Mutating a nanobody against an NlpC/P60 domain protein

The target is an NlpC/P60 domain-containing protein from bacteria of the candidate phyla, and the sequence used may be just one domain of it.

Target sequence: MRKTVYFLLIFLFIFSGCVSPQKRGISNVRKGIVSDAKKYIGVKYKYGGTDPNGFDCSGFVQFVYRKNGIIIPRTVSEMEKVAVRVKNPKIGDIVTFSDPLHVGILIGGNKFIHSSSSRGVVIDKLSEKWYKNKIRGYFTFFF

Starting nanobody (VHH), 113 residues: EVQLVESGGGVVQPGGSLRLSCVASRITFRLINMAWYRQTPGNQRDWLATILRRSYTEYADSVKGRFTVSRDNAKNTVYLQMNSLRPEDTALYYCRDNVNKYWGQGTLVTVSS

Predicted starting complex, target first:
Amino acid sequence: MRKTVYFLLIFLFIFSGCVSPQKRGISNVRKGIVSDAKKYIGVKYKYGGTDPNGFDCSGFVQFVYRKNGIIIPRTVSEMEKVAVRVKNPKIGDIVTFSDPLHVGILIGGNKFIHSSSSRGVVIDKLSEKWYKNKIRGYFTFFF
Amino acid sequence: EVQLVESGGGVVQPGGSLRLSCVASRITFRLINMAWYRQTPGNQRDWLATILRRSYTEYADSVKGRFTVSRDNAKNTVYLQMNSLRPEDTALYYCRDNVNKYWGQGTLVTVSS
């Protein structure tokens, strides 16, 4: 894209304070996931939904990951099988919940973004009473 | 830094088969997801197949049933078995490390009668 070329030219003339292209890998992907997820705040919940006409919980996460070039499973159960469970997750990693089985994307600051069955795509806090006792785990698709 | 090298391309007749290989270096192959893409002249790279941990796979509708992605972690290699090849499968084929966004150089597949 034209914007990418513009930023690369700036990088070539400025060494100080800039991250080189070869150090931007996984960190840039994680930031892209968070940034793209936020663009869909307010999209309605739709059972079986996988696009901006409406998302279910795992369809939202899958869609955002796919926009960032990463194919992940359709269902929360398969996501948990395929991903790596982690104790100390980073932004862009997923969080899963029980009762009902649910998934969101971690965005930092004790917060996650998800497609809520009642509110559509929203940001919620992991510390909220409804969520904190239902966390199944944190999982990464990064290494 | 990851290096990806594709091989196994060539000329084949319609209905034929090819097996492409992608060798990855400097990476713990068991923990990454790998994908195959192809590109025809003048077009964007099209996703074909992805393989994840525990051999979870996904395919584009255009190749489902004809192409099979697999991997050999001991050899740091991902394969694309391509069967029932058609002239429209003619393309430059790339493997990709989807997490780190690295591409190989590509291997050319030509399907012609």
């Amino acid at each position: 894209m034209r914007k990418t070329v513009y930023f690369l030219l700036i990088f070539l003339f400025i060494f100080s304070g800039c991250v080189s292209p070869q150090k931007r890998g996984i960190s840039n992907v994680r930031k892209g996931i968070v940034s793209d997820a936020k663009k869909y705040i307010g999209v309605k919940y739709k059972y079986g939904g996988t696009d901006p006409n409406g998302f279910d919980c795992s369809g939202f996460v899958q869609f955002v990951y796919r926009k960032n070039g990463i194919i992940i499973p359709r269902t929360v159960s398969e996501m948990e099988k395929v991903a790596v469970r982690v104790k100390n997750p980073k932004i862009g990693d997923i969080v899963t919940f029980s009762d009902p089985l649910h998934v969101g994307i971690l965005i930092g600051g004790n917060k996650f973004i998800h497609s809520s069955s009642s509110r559509g795509v929203v940001i919620d806090k992991l510390s909220e009473k409804w969520y904190k006792n239902k966390i199944r785990g944190y999982f990464t698709f990064f290494f | 830094e990851v290096q990806l090298v594709e091989s196994g391309g060539g000329v084949v007749q319609p209905g034929g088969s090819l097996r492409l290989s992608c060798v990855a270096s400097r990476i713990t192959f068991r923990l990454i997801n790998m994908a195959w893409y192809r590109q025809t002249p003048g077009n964007q790279r099209d996703w074909l197949a992805t393989i994840l941990r525990r051999s979870y796979t996904e395919y584009a509708d255009s190749v489902k049933g004809r192409f099979t992605v697999s991997r050999d972690n001991a050899k740091n290699t991902v394969y694309l078995q391509m069967n029932s090849l058609r002239p429209e499968d003619t393309a430059l084929y790339y493997c990709r490390d989807n997490v780190n966004k690295y591409w190989g150089q590509g291997t050319l597949v030509t399907v012609s009668s």

The modelled site on the target combines helix residues, including Gln22, Ile26, Arg66, Lys81 and Val82, with loop stretches at Gly69 to Arg74, Ala83 to Val84 and Phe141 to Phe143. Numbering is sequential along each chain and follows no antibody scheme. Nothing here is measured in a lab: both the structures and the effects of mutations are computed predictions. Each step mutates the best design so far, beginning with a nanobody that has no reliable placement on the target.

Problem: What does Arg53Gly, in the nanobody's CDR2 loop, do?

Solution: Predicted binding is weaker. Glycine removes a long, positive side chain and makes the backbone more flexible, but neither version docks confidently, so no particular contact can be blamed.

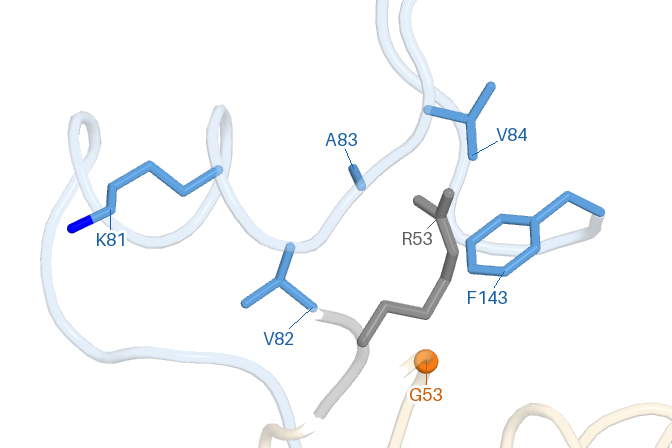
Arg53Gly near target Lys81 to Val84 and Phe143, with the old side chain gray, the new residue orange and the target's residues blue. Each close-up shows one of several predicted models, with close polar atoms joined by dashes; the text counts only contacts that most of the models share.

Problem: How does Arg53Ser fare at the same position?

Solution: It too is predicted to diminish binding. Serine can form hydrogen bonds but lacks arginine's reach and charge, which may matter, although the pose remains uncertain.

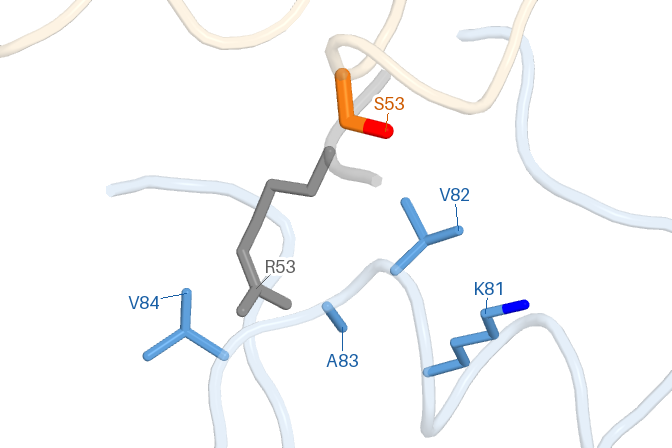
Arg53Ser beside target Lys81, Val82, Ala83 and Val84.

Problem: What about a hydrophobic residue there, Arg53Ile?

Solution: Again, predicted binding is weaker. Branched, nonpolar bulk seems no substitute for arginine, though there is no dependable pose to show why.

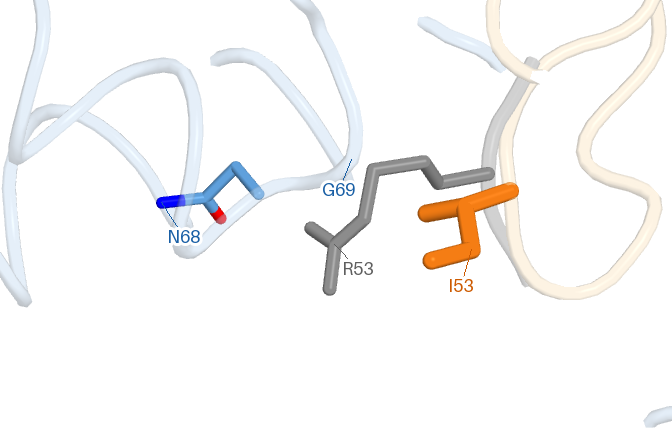
Arg53Ile near target Asn68 and Gly69, with the old binder overlaid on the new pose.

Problem: What follows from Thr50Asp, which puts a negative charge in CDR2?

Solution: The mutation is predicted to diminish binding. The position may disfavor an acid, but with both placements uncertain, this is only a guess.

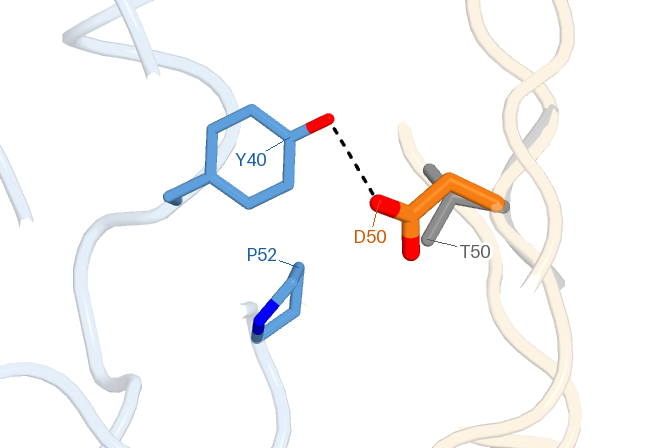
Thr50Asp near target Tyr40 and Pro52, with the old binder overlaid on the new pose.

Problem: How does the design respond to Tyr56Leu, also in CDR2?

Solution: Predicted binding is weaker, so the starting design stays. Leucine gives up the aromatic ring and its hydroxyl, and no trustworthy contacts reveal which matters.

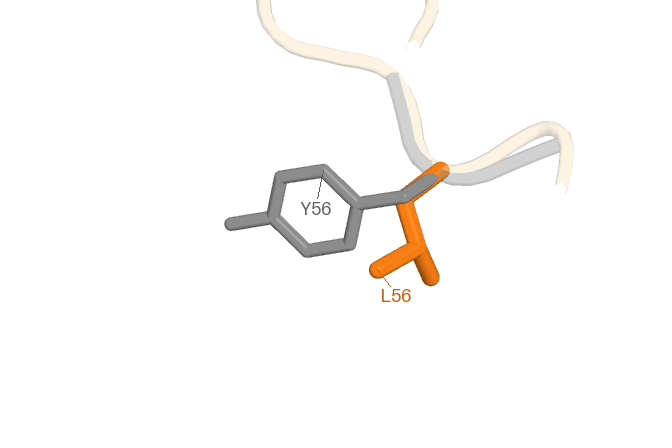
Tyr56Leu with the old binder overlaid on the new pose and no target residue close enough to draw.

Problem: What happens when Leu31Glu makes a hydrophobic CDR1 residue acidic?

Solution: Predicted binding is stronger, and this becomes the best design so far. The nanobody now takes a defined position on the target, yet Glu31 has no consistent partner there. Direct contacts do not explain the gain; the effect may be indirect, perhaps through the shape of the loop.

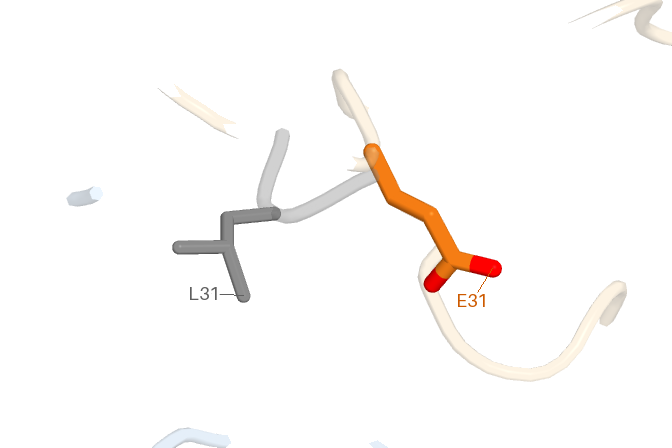
Leu31Glu with the old binder overlaid on the new pose and no target residue within drawing range.

Problem: With Glu31 carried forward, what does Arg53Leu do in CDR2?

Solution: Predicted binding is far weaker. Arg53 hydrogen-bonds to the backbone of target Val82 and lies against target Val82, Val84 and Phe143, whereas the leucine variant cannot be placed reliably. Leucine's side chain cannot donate that bond, and the results with glycine, serine and isoleucine also suggest that length and a polar tip are needed together.

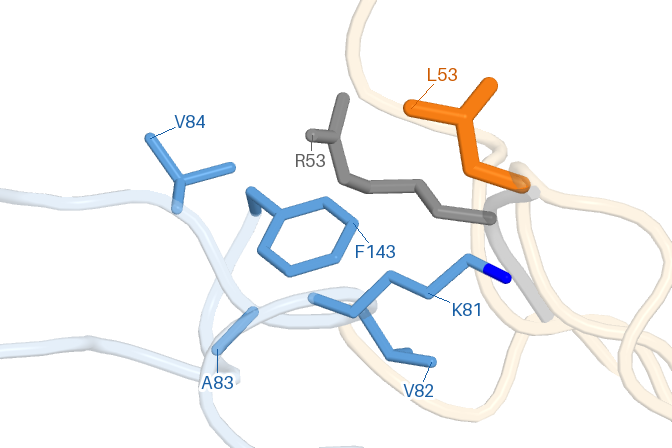
Arg53Leu laid onto the earlier design's pose, near target Lys81 to Val84 and Phe143.

Problem: What is the effect of neutralizing a CDR2 charge with Glu58Gln?

Solution: It is predicted to diminish binding. Glu58 only grazes target Ile71 and Ile72, while Gln58 rests against Ile71 in a shifted pose. Nanobody Tyr56 and Trp103 pick up target Glu78 and Pro21, respectively, but nanobody Asn100 leaves target Gln22 and Ile26, and nanobody Tyr102 also leaves Gln22. The new packing apparently fails to repay the lost contacts or charge.

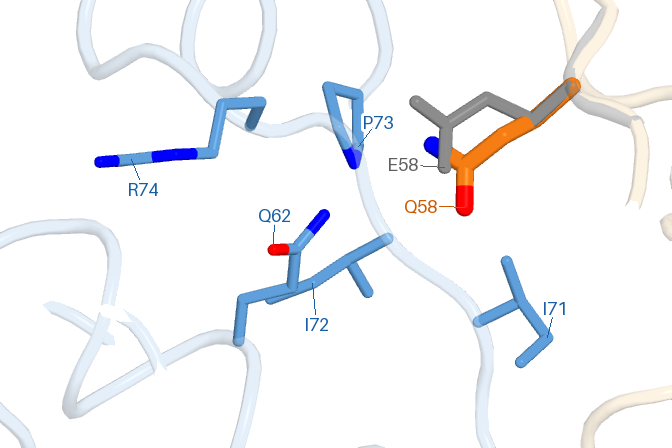
Glu58Gln near target Gln62 and Ile71 to Arg74, with the old binder overlaid on the new pose.

Problem: How does a larger aromatic ring in CDR1, Phe29Trp, fare?

Solution: Predicted binding is weaker. Neither residue keeps hold of the target, so direct contacts offer no explanation. The pose moves, possibly because the bigger ring disturbs the nanobody's own loop packing.

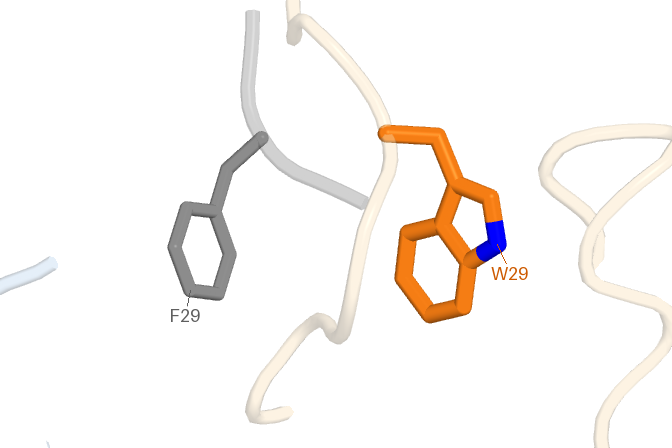
Phe29Trp with the old binder overlaid on the new pose and no target residue near enough to show.

Problem: What comes of Tyr56Met in CDR2?

Solution: This step is predicted to diminish binding sharply. Tyr56 sits against target Pro73 and Val82, and with methionine the docking becomes uncertain. Aromatic rings stack well on proline, which may be why neither methionine nor the earlier leucine serves as well.

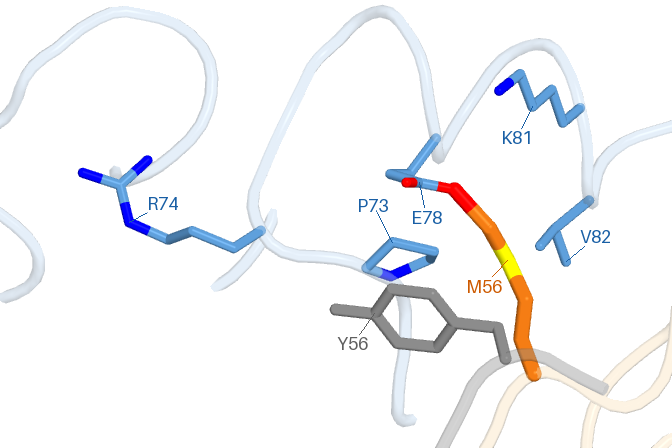
Tyr56Met among target Pro73, Arg74, Glu78, Lys81 and Val82.

Problem: What does Tyr102Lys do in CDR3?

Solution: Predicted binding is much weaker. Tyr102 leans on target Gln22, while the lysine variant has no settled placement. A positive charge may be unwelcome here, next to the nanobody's own Lys101, though the contacts do not establish that.

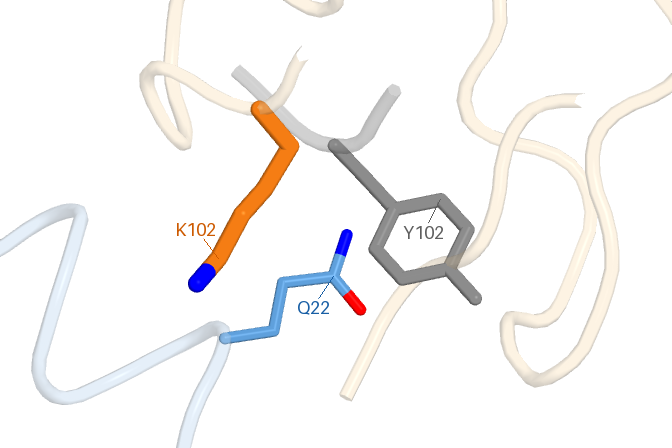
Tyr102Lys beside target Gln22.

Problem: How does Asn33Tyr, in CDR1, change the picture?

Solution: It is predicted to diminish binding greatly. Asn33 nestles against target Phe143, and tyrosine leaves the complex without a convincing arrangement. Two aromatic rings can pair well, but this spot probably lacks room for the larger side chain.

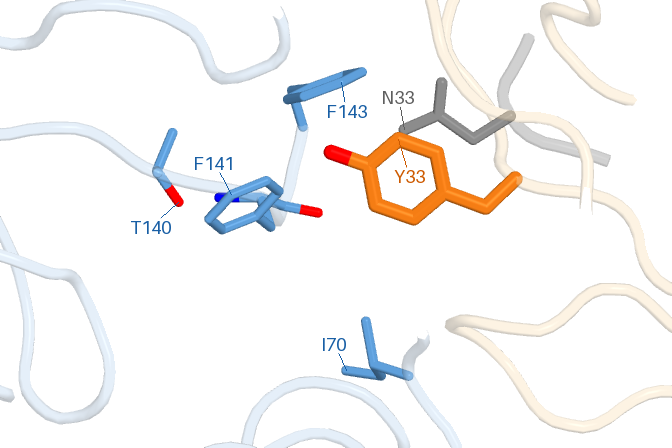
Asn33Tyr near target Ile70, Thr140, Phe141 and Phe143.

Problem: What results from a longer, charged residue in CDR3, Asn100Arg?

Solution: The mutation is predicted to boost binding and joins Glu31 in the best design so far. Asn100 touches target Gln22 and Ile26, and Arg100 keeps Ile26 as the pose adjusts. Nanobody Val2 now meets target Gln22, nanobody Ile32 meets target Phe143, and nanobody Asn98 hydrogen-bonds to the backbone of target Gly69. Arginine's long carbon stem suits an isoleucine neighbor, but the benefit may come largely from this wider rearrangement.

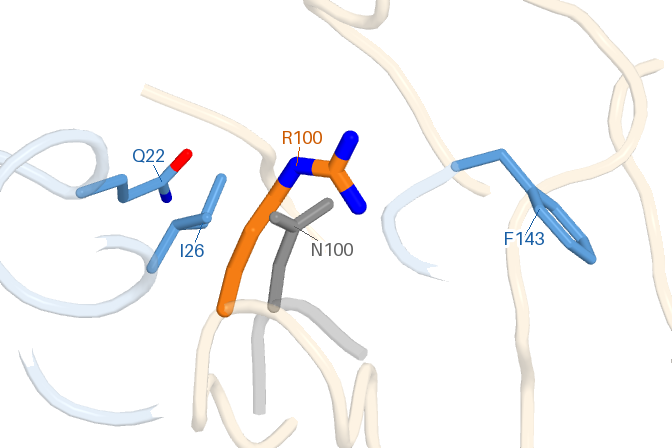
Asn100Arg near target Gln22, Ile26 and Phe143.

Problem: What does Thr50Met do in CDR2?

Solution: Predicted binding is far weaker. Both residues contact target Ile71, but the nanobody moves. Its Arg96 and Lys101 gain hydrogen bonds to the backbones of target Gly69 and Asn68, respectively, while its Glu1 and Val2 lose target Gln22 and its Ile32 loses target Phe143. Methionine may be too long for the space, forcing a poorer fit despite the new bonds.

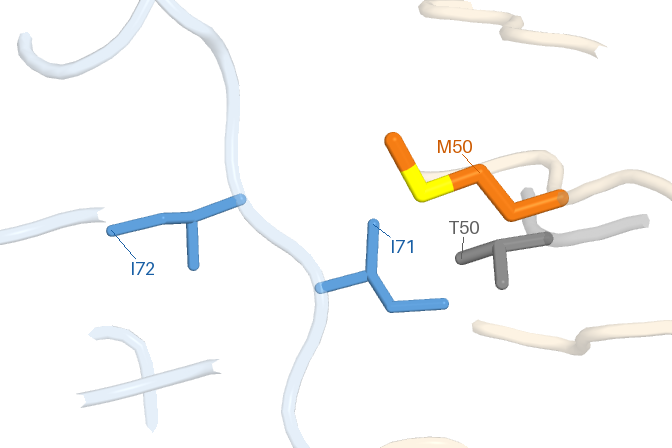
Thr50Met beside target Ile71 and Ile72.

Problem: How does an acid in CDR3, Tyr102Glu, fare?

Solution: Predicted binding is essentially unchanged, and tyrosine is retained. In this design Tyr102 only brushes target Gln22, and Glu102 finds no lasting contact. The earlier loss with lysine may therefore reflect its positive charge, or the ring's closer contact in that earlier pose.

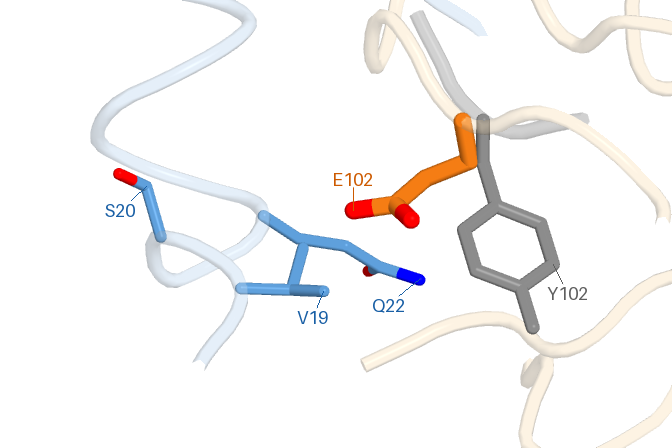
Tyr102Glu near target Val19, Ser20 and Gln22.

Problem: What happens with Thr50Val, which trades a hydroxyl for a methyl group in CDR2?

Solution: Predicted binding is stronger, and the mutation is kept. Like threonine, valine rests on target Ile71. Nanobody Arg96 and Asn98 gain hydrogen bonds to the backbones of target Gly69 and Ile71, respectively, and nanobody Val99 meets target Ile70. Valine keeps threonine's shape while being nonpolar, which plausibly suits Ile71 better than charged aspartate or long methionine. The same Glu1, Val2 and Ile32 contacts disappear as with methionine, so their loss alone is unlikely to explain that earlier result.

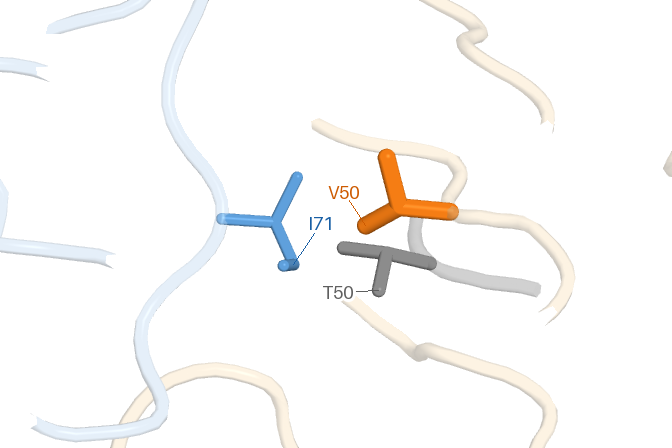
Thr50Val beside target Ile71.

Problem: What is the effect of Asn98Arg in CDR3?

Solution: It is predicted to diminish binding severely. Asn98 hydrogen-bonds to the backbone of target Ile71, and the arginine variant no longer docks with confidence. A short amide probably fits this close approach, where a long, charged side chain would overshoot.

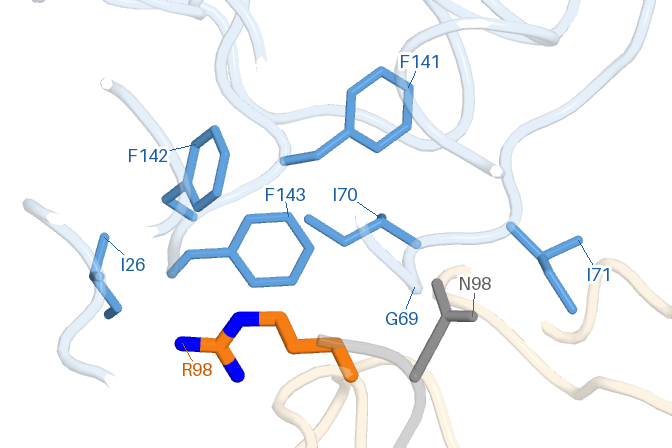
Asn98Arg near target Ile26, Gly69 to Ile71 and Phe141 to Phe143.

The best design overall is Leu31Glu/Thr50Val/Asn100Arg. Its predicted binding is far stronger than that of the starting nanobody, and its interface is modelled with moderate confidence.

Final sequence: EVQLVESGGGVVQPGGSLRLSCVASRITFREINMAWYRQTPGNQRDWLAVILRRSYTEYADSVKGRFTVSRDNAKNTVYLQMNSLRPEDTALYYCRDNVRKYWGQGTLVTVSS

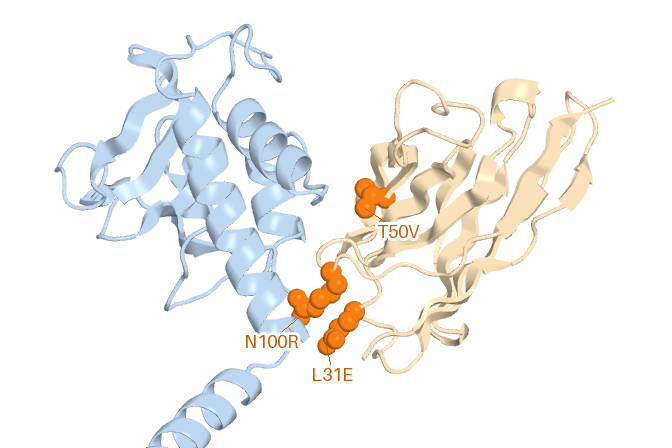
The whole final complex, with the target pale blue, the nanobody pale orange and the Leu31Glu/Thr50Val/Asn100Arg side chains as orange spheres.

Against this target, the predictions favor a binder that covers hydrophobic side chains and hydrogen-bonds to the backbone beside them. In CDR2, that means a compact, nonpolar Val50 sharing target Ile71 with framework Trp47, an aromatic Tyr56 on target Pro73 and Val82, and a long Arg53 reaching the backbone of Val82. Nanobody Leu52 and Arg54 add packing against target Val82 and Lys81, and nanobody Glu58 forms a salt bridge with target Arg66.

In CDR3, the favored design has Arg96 and a short, polar Asn98 bonding to the target backbone at Gly69 and Ile71, Val99 against target Ile70 and Phe142, and Arg100 along target Gln22 and Ile26. In CDR1, the predictions prefer a small Asn33 beside target Phe143, and glutamate over leucine at 31 despite its lack of a steady contact. They disfavor extra bulk at nanobody positions 29, 33 and 98, an acidic or long residue at 50, small or purely hydrophobic replacements at 53, loss of the ring at 56 or the charge at 58, and lysine at 102.